# Side-chain requirements for a nanobody against RNase P component 2

A binding site that mixes charged and hydrophobic groups poses a chemical problem: the binder must cover the nonpolar surface while compensating the polar groups for the water it displaces. The site examined here, on RNase P component 2 from unclassified Candidatus Hadarchaeia, was of this kind, and the binder was a nanobody of 119 residues. All structures and outcomes were computed, and none was measured.

Target sequence, possibly a single domain: MRRKRRYIAFEFMGEASKREISWAINHVLHARKMEVDKTMLKLVLYDTDSRRGLLRCGHKQVNEVKAAMLSIKKIGGKEASFVILGVSGTVKAAKRKFLAPA

Starting nanobody: EVQLQESGGGLVQAGGSLRLSCAASGRTFDGFDIGWFRQAPGKEREFVAEISWSGRLTYYADSVKGRFTISRDNAKNTVYLQMNSLKPEDTAVYYCAARSDGFGPYDYWGQGTQVTVSS

Residues were numbered sequentially along each chain, without an antibody numbering scheme. The target presented helical residues R19, E20, S22, W23, I25, N26 and H27, bordered by loops and strands. In the starting model, the nanobody's CDR1 met target R19, CDR2 lay across target E20, W23 and H27, and CDR3 reached toward target L41 and L55. Each step changed nanobody residues in the baseline, the best design up to that point.

## 1. G31M/R56I/L57Y

G31M/R56I/L57Y was likely a major setback for binding. In the baseline, the backbone of G31 in CDR1 hydrogen-bonded to target R19. In CDR2, R56 formed a salt bridge with target E20 and a hydrogen bond to the backbone of target E15, while L57 rested against target E20, W23 and I75. The variant could not be placed reliably. Isoleucine cannot supply arginine's polar interactions, and the other changes added bulk, but their effects could not be separated.

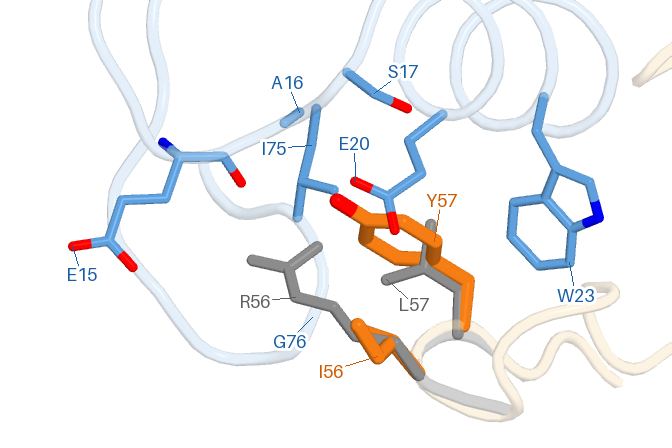
L57Y and R56I, overlaid on the earlier pose near target E15, E20, W23 and I75, with old side chains in gray, new ones in orange and target residues in blue. Throughout, dashed lines are the polar contacts of just the one model drawn; some don't hold up in repeat predictions, and the text doesn't count them.

## 2. L57F

With L57F, predicted binding worsened sharply. Leucine had fitted against target E20, W23 and I75, whereas phenylalanine yielded no dependable model of the complex. Both are hydrophobic, so the difference probably lay in shape: a broad, rigid ring may not fit where a branched aliphatic group did.

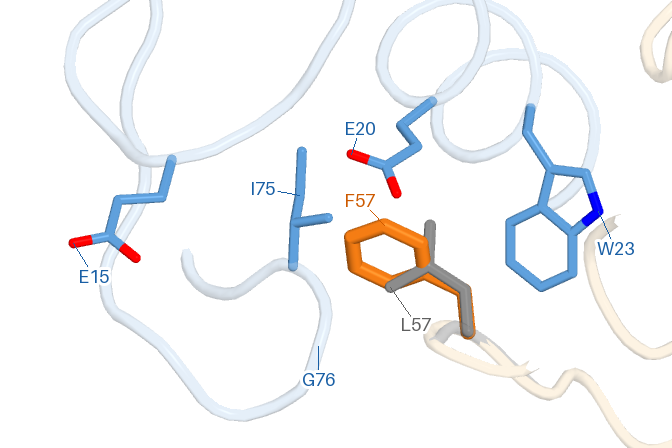
L57F, overlaid on the earlier pose beside target E20, W23 and I75.

## 3. W53F/S54T/Y59V

Against the baseline, W53F/S54T/Y59V was predicted to leave binding essentially unchanged, and it was not retained. All three changes lay in CDR2. F53 covered target R19 as tryptophan had, T54 remained at the fringe of target E20, and V59 kept the tyrosine's contacts with target W23 and H27. Nanobody R99 also gained a hydrogen bond to target H27. The large rings at 53 and 59 thus appeared replaceable, at least in this combination.

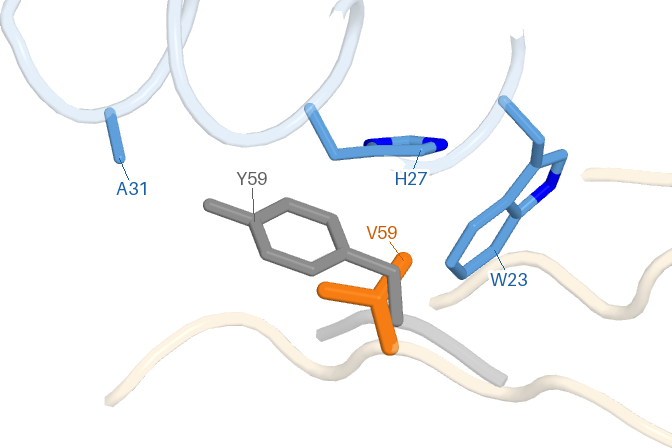
Y59V with target W23, H27 and A31.

## 4. F32D/E50M/R56K

F32D/E50M/R56K was likely a severe loss for binding. F32 in CDR1 had only grazed target R19, but E50 in CDR2 had hydrogen-bonded to target W23 and H27, which methionine is poorly equipped to do. Lysine preserved the charge of R56, though with less reach and fewer hydrogen-bond donors. No binding orientation was resolved, and the responsible change remained unidentified.

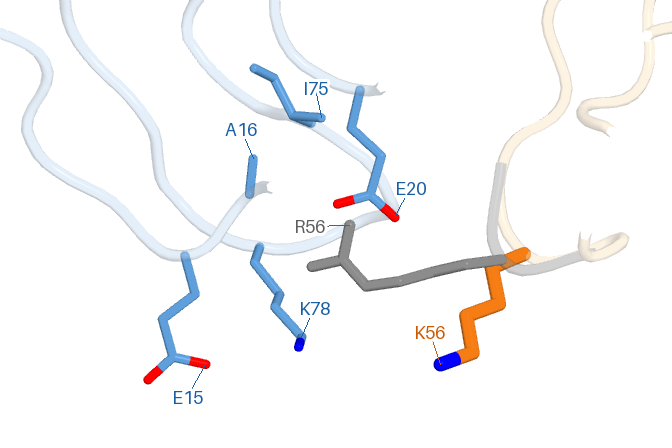
R56K near target E15, E20 and K78.

## 5. T58N/Y59Q/G102V

For T58N/Y59Q/G102V, computed binding improved, and this variant became the baseline. G102 in CDR3 had scarcely reached the target, whereas valine lay against target R19, S22, W23 and N26. In CDR2, Q59 gave up the tyrosine's contact with target W23 but hydrogen-bonded to target H27, and N58 stayed peripheral. Nanobody D33 gained contact with target W23, while nanobody E50 lost its hydrogen bonds to target W23 and H27.

Filling the space beside the helix with a small hydrophobic group was a plausible source of the gain, as was the new hydrogen bond, but neither was tested alone.

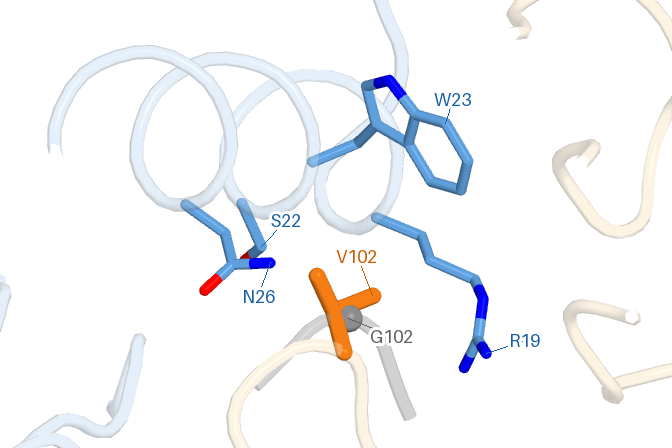
G102V with target R19, S22, W23 and N26.

## 6. I51E

Relative to the new baseline, I51E was predicted to make a poorer binder. Both side chains at this CDR2 position made only glancing contact with target W23, yet nanobody D33 lost its contact with that residue. Position 51 commonly faces into the nanobody fold, so a charge there may have disturbed the support for neighbouring loops.

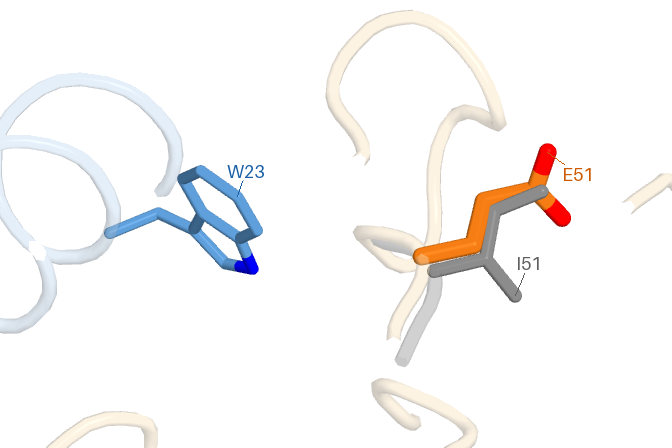
I51E and target W23.

## 7. D33V/Q59Y/F103Y

D33V/Q59Y/F103Y was likely a large step backward in binding, and the model settled on no credible arrangement. Valine removed the salt bridge between D33 in CDR1 and target R19. Q59Y restored the starting tyrosine in place of a hydrogen-bond partner for target H27. F103Y added a hydroxyl to a CDR3 ring that had nestled among target S22, I25, N26, L41 and L55. The lost ion pair and the cost of burying a hydroxyl were both reasonable, unconfirmed explanations.

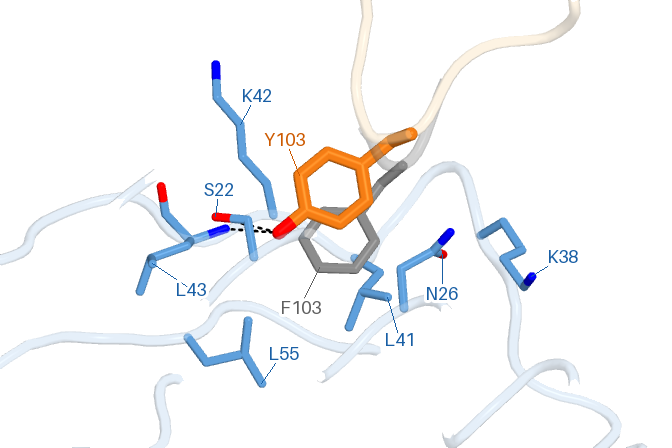
F103Y near target S22, N26, L41 and L55.

## 8. F103L

When F103L was made alone, predicted binding fell steeply. Leucine retained contact with target S22, I25, N26 and L41, added target K42 and L43, and formed a backbone hydrogen bond to target K38, but it no longer reached target L55.

The rest of the interface also shifted. Nanobody L57 lost target E20 and I75, and nanobody V102 lost target R19, despite new contacts from nanobody F47, E50 and W53. The phenyl ring may therefore have filled its recess in a way that held the whole binder in register.

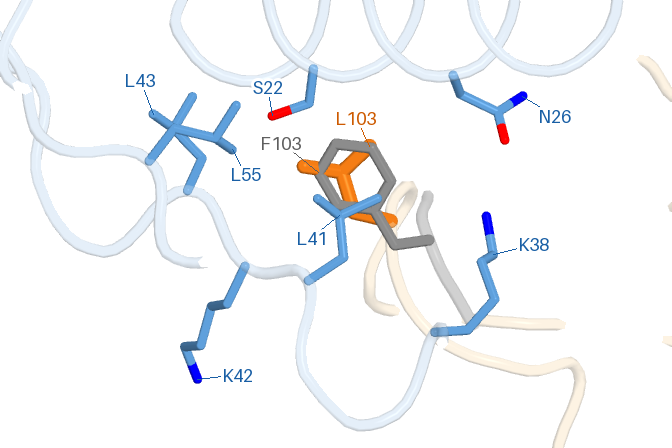
F103L with target K38, L41, K42, L43 and L55.

## 9. R56H/L57W/Q59V

R56H/L57W/Q59V was expected to leave a far weaker binder than the baseline, and its position on the target was uncertain. Histidine, short and mostly neutral, was a poor substitute in the salt bridge to target E20, and valine could not hydrogen-bond to target H27. Tryptophan placed a still larger ring where phenylalanine had been unfavourable in step 2, although its own share could not be determined.

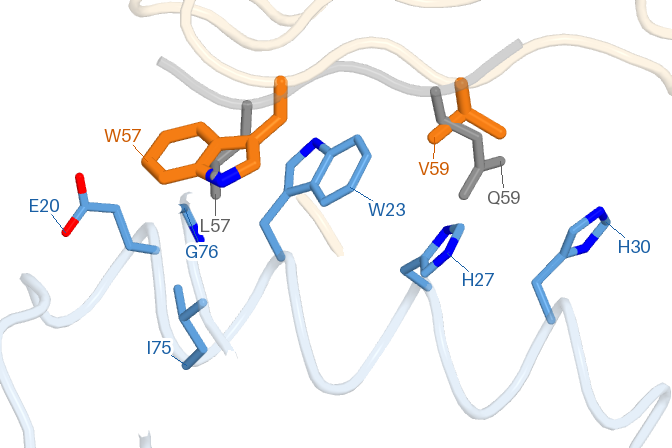
L57W and Q59V near target E20, W23, H27 and I75.

## 10. R56Y/L57P/S100L

R56Y/L57P/S100L was likely another heavy loss for binding, with no trustworthy complex obtained. Tyrosine removed the charge facing target E20, while proline constrained the CDR2 backbone and removed the leucine that had reached target W23 and I75. S100 in CDR3 had hydrogen-bonded to target R19 through its backbone, an interaction that a new side chain need not abolish.

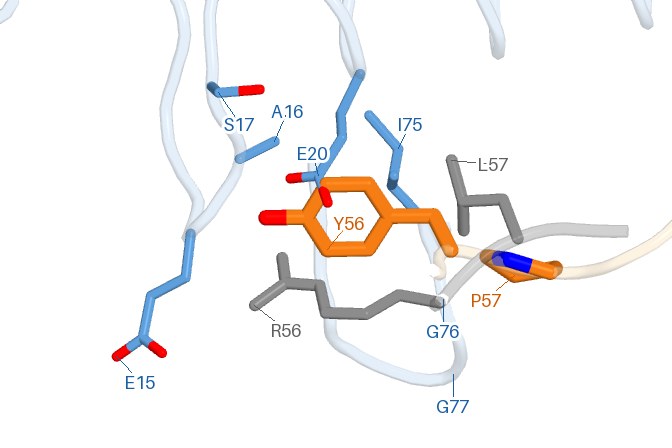
R56Y and L57P, overlaid on the earlier pose near target E15, E20 and I75.

## 11. S54E

With S54E, modelled binding strengthened, and the change was carried forward. Serine at this CDR2 position had only brushed target E20. The longer glutamate lay against that residue and hydrogen-bonded to target S17. The new contacts apparently outweighed the repulsion between the two carboxylates, perhaps because nanobody R56 supplied a positive charge nearby.

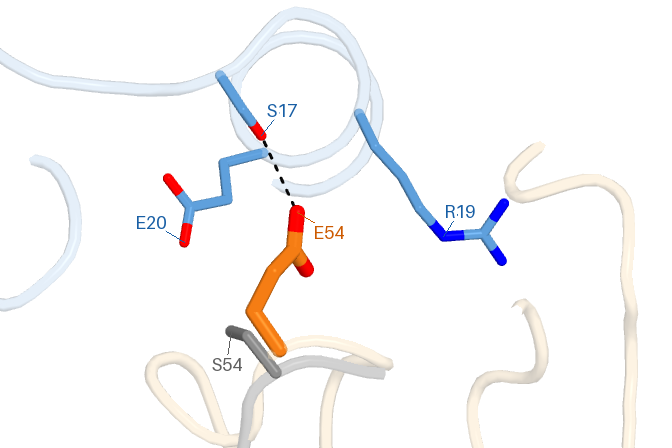
S54E with target S17, R19 and E20.

## 12. S52I

Against this baseline, S52I was predicted to leave a much poorer binder. Serine in CDR2 had sat against target W23. Isoleucine touched target E20 as well, and nanobody E50 regained a hydrogen bond to target W23. However, nanobody W53 lost its contact with target R19, and nanobody E54 lost its hydrogen bond to target S17. The branched side chain probably acted as a wedge, displacing the adjacent part of the loop.

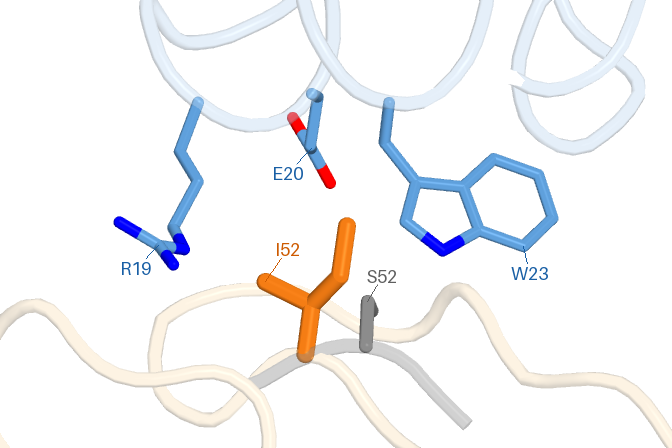
S52I with target R19, E20 and W23.

## 13. S100L

S100L was likely neutral for binding, and serine was kept. The backbone hydrogen bond to target R19 persisted, and leucine added no contact. This tolerance suggested that the loss in step 10 had arisen from the CDR2 changes.

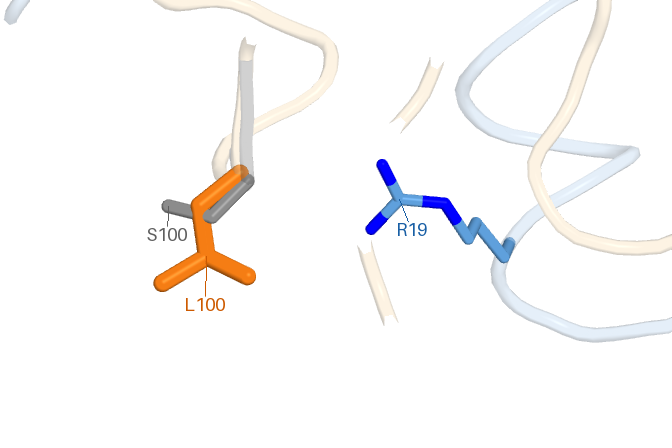
S100L and target R19.

## 14. F32L/R99Q/F103Y

For F32L/R99Q/F103Y, computed binding deteriorated greatly, and no convincing docked structure emerged. F32 had been marginal to target R19, as had R99 in CDR3 to target R19, W23 and N26. F103, by contrast, had been embedded among target side chains including I25, L41 and L55. Tyrosine at 103 again accompanied a large loss, consistent with a poorly tolerated hydroxyl, although the other changes could have altered the loop conformations.

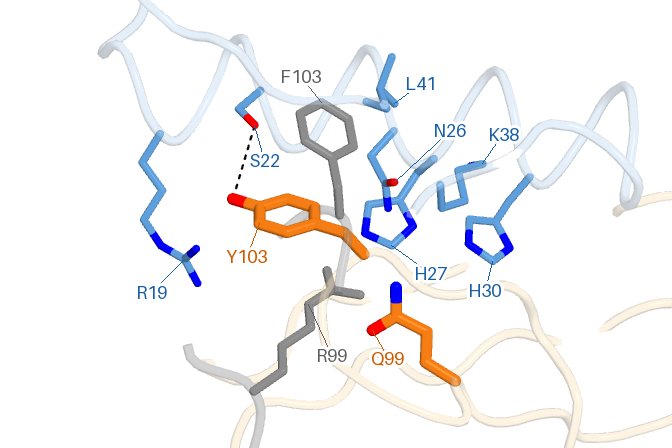
F103Y and R99Q near target R19, S22, N26, H27 and L41.

## 15. F29S

F29S was predicted to give a better binder than the baseline, which it replaced. Neither side chain at this CDR1 position made a persistent contact with the target. The backbone of neighbouring D30 gained a hydrogen bond to target R19, while nanobody V102 lost contact with target R19 and N26. Removing the ring may have let CDR1 settle differently, but the contacts did not fully explain the gain.

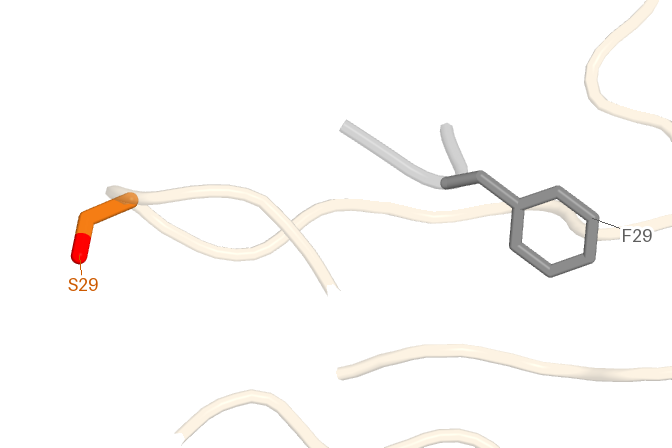
F29S, with the earlier binder overlaid on the new pose and no target residue close enough to be drawn.

## 16. G31I

G31I was likely a serious setback for binding. Glycine had hydrogen-bonded to target R19 through its backbone, and with isoleucine the complex could no longer be modelled reliably. Glycine permits close approach and backbone angles that a β-branched residue resists. Either property might have mattered, both here and for the methionine in step 1.

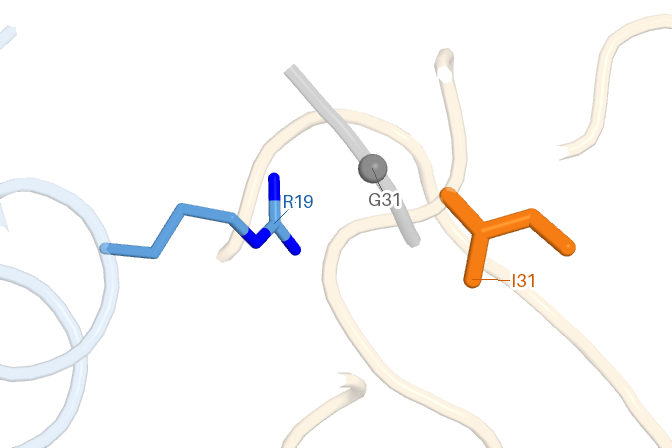
G31I, overlaid on the earlier pose beside target R19.

## 17. R56G

With R56G, predicted binding dropped substantially. Glycine made no lasting target contact, forfeiting the salt bridge to target E20 and the hydrogen bond to the backbone of target E15. Nanobody D30 also lost its hydrogen bond to target R19, although nanobody V102 regained target N26. Arginine's polar interactions seemed to be worth considerably more than any repulsion from nearby target K78.

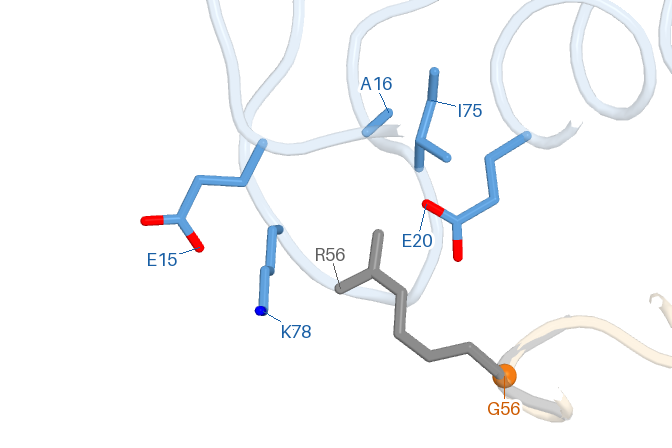
R56G near target E15, E20 and K78.

## 18. R56D

Against the baseline, R56D was predicted to leave a far poorer binder, with no well-defined placement on the target. Aspartate might in principle have attracted target K78, but it removed arginine's interactions with target E15 and E20 and brought a negative charge toward the latter. Every variant that replaced R56 had fared much worse, including the two that changed nothing else.

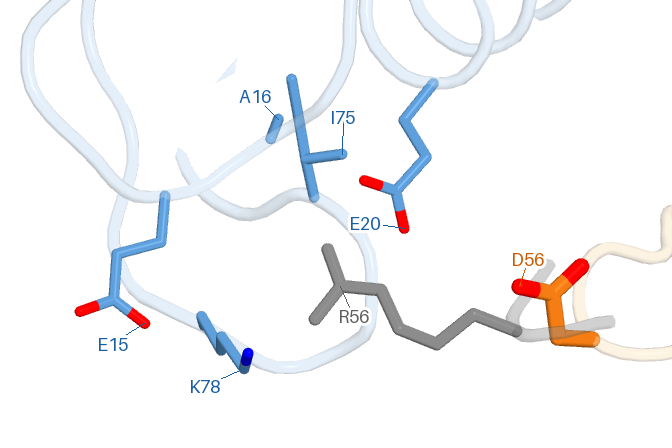
R56D near target E15, E20 and K78.

## The resulting design and the requirements of the site

The best design carried F29S/S54E/T58N/Y59Q/G102V, from steps 5, 11 and 15. Its interface was modelled with confidence, and its predicted binding was far better than that of the starting nanobody.

Final sequence: EVQLQESGGGLVQAGGSLRLSCAASGRTSDGFDIGWFRQAPGKEREFVAEISWEGRLNQYADSVKGRFTISRDNAKNTVYLQMNSLKPEDTAVYYCAARSDVFGPYDYWGQGTQVTVSS

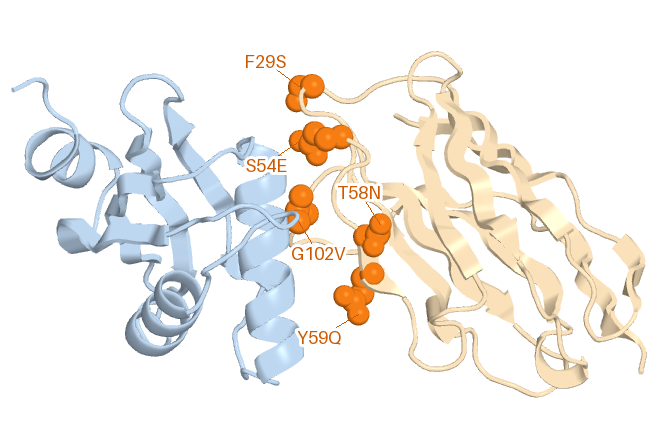
The final complex, with the target in pale blue, the nanobody in pale orange and side chains that differ from the start as orange spheres.

The predictions favoured a binder that surrounded target R19 with polar partners: an aspartate at 33, backbone hydrogen bonds from 30, 31 and 100, and an aromatic cover at 53. Near target E20, they favoured arginine at 56 for the salt bridge and glutamate at 54 to reach target S17. The hydrophobic contacts were best served by leucine at 57 against target W23 and I75, and by phenylalanine at 103 among target I25, L41 and L55. Valine at 102 lay against target S22 and W23, although its benefit was never isolated. Small residues were preferred at 29, 31 and 52, while 59 and the side chain at 100 appeared more permissive.

The predictions argued against replacing R56, placing a ring at 57, adding bulk at 31 or 52, introducing a negative charge at 51, or exchanging F103 for leucine or, less certainly, tyrosine. New contacts were favoured only where the principal polar and hydrophobic anchors stayed in place.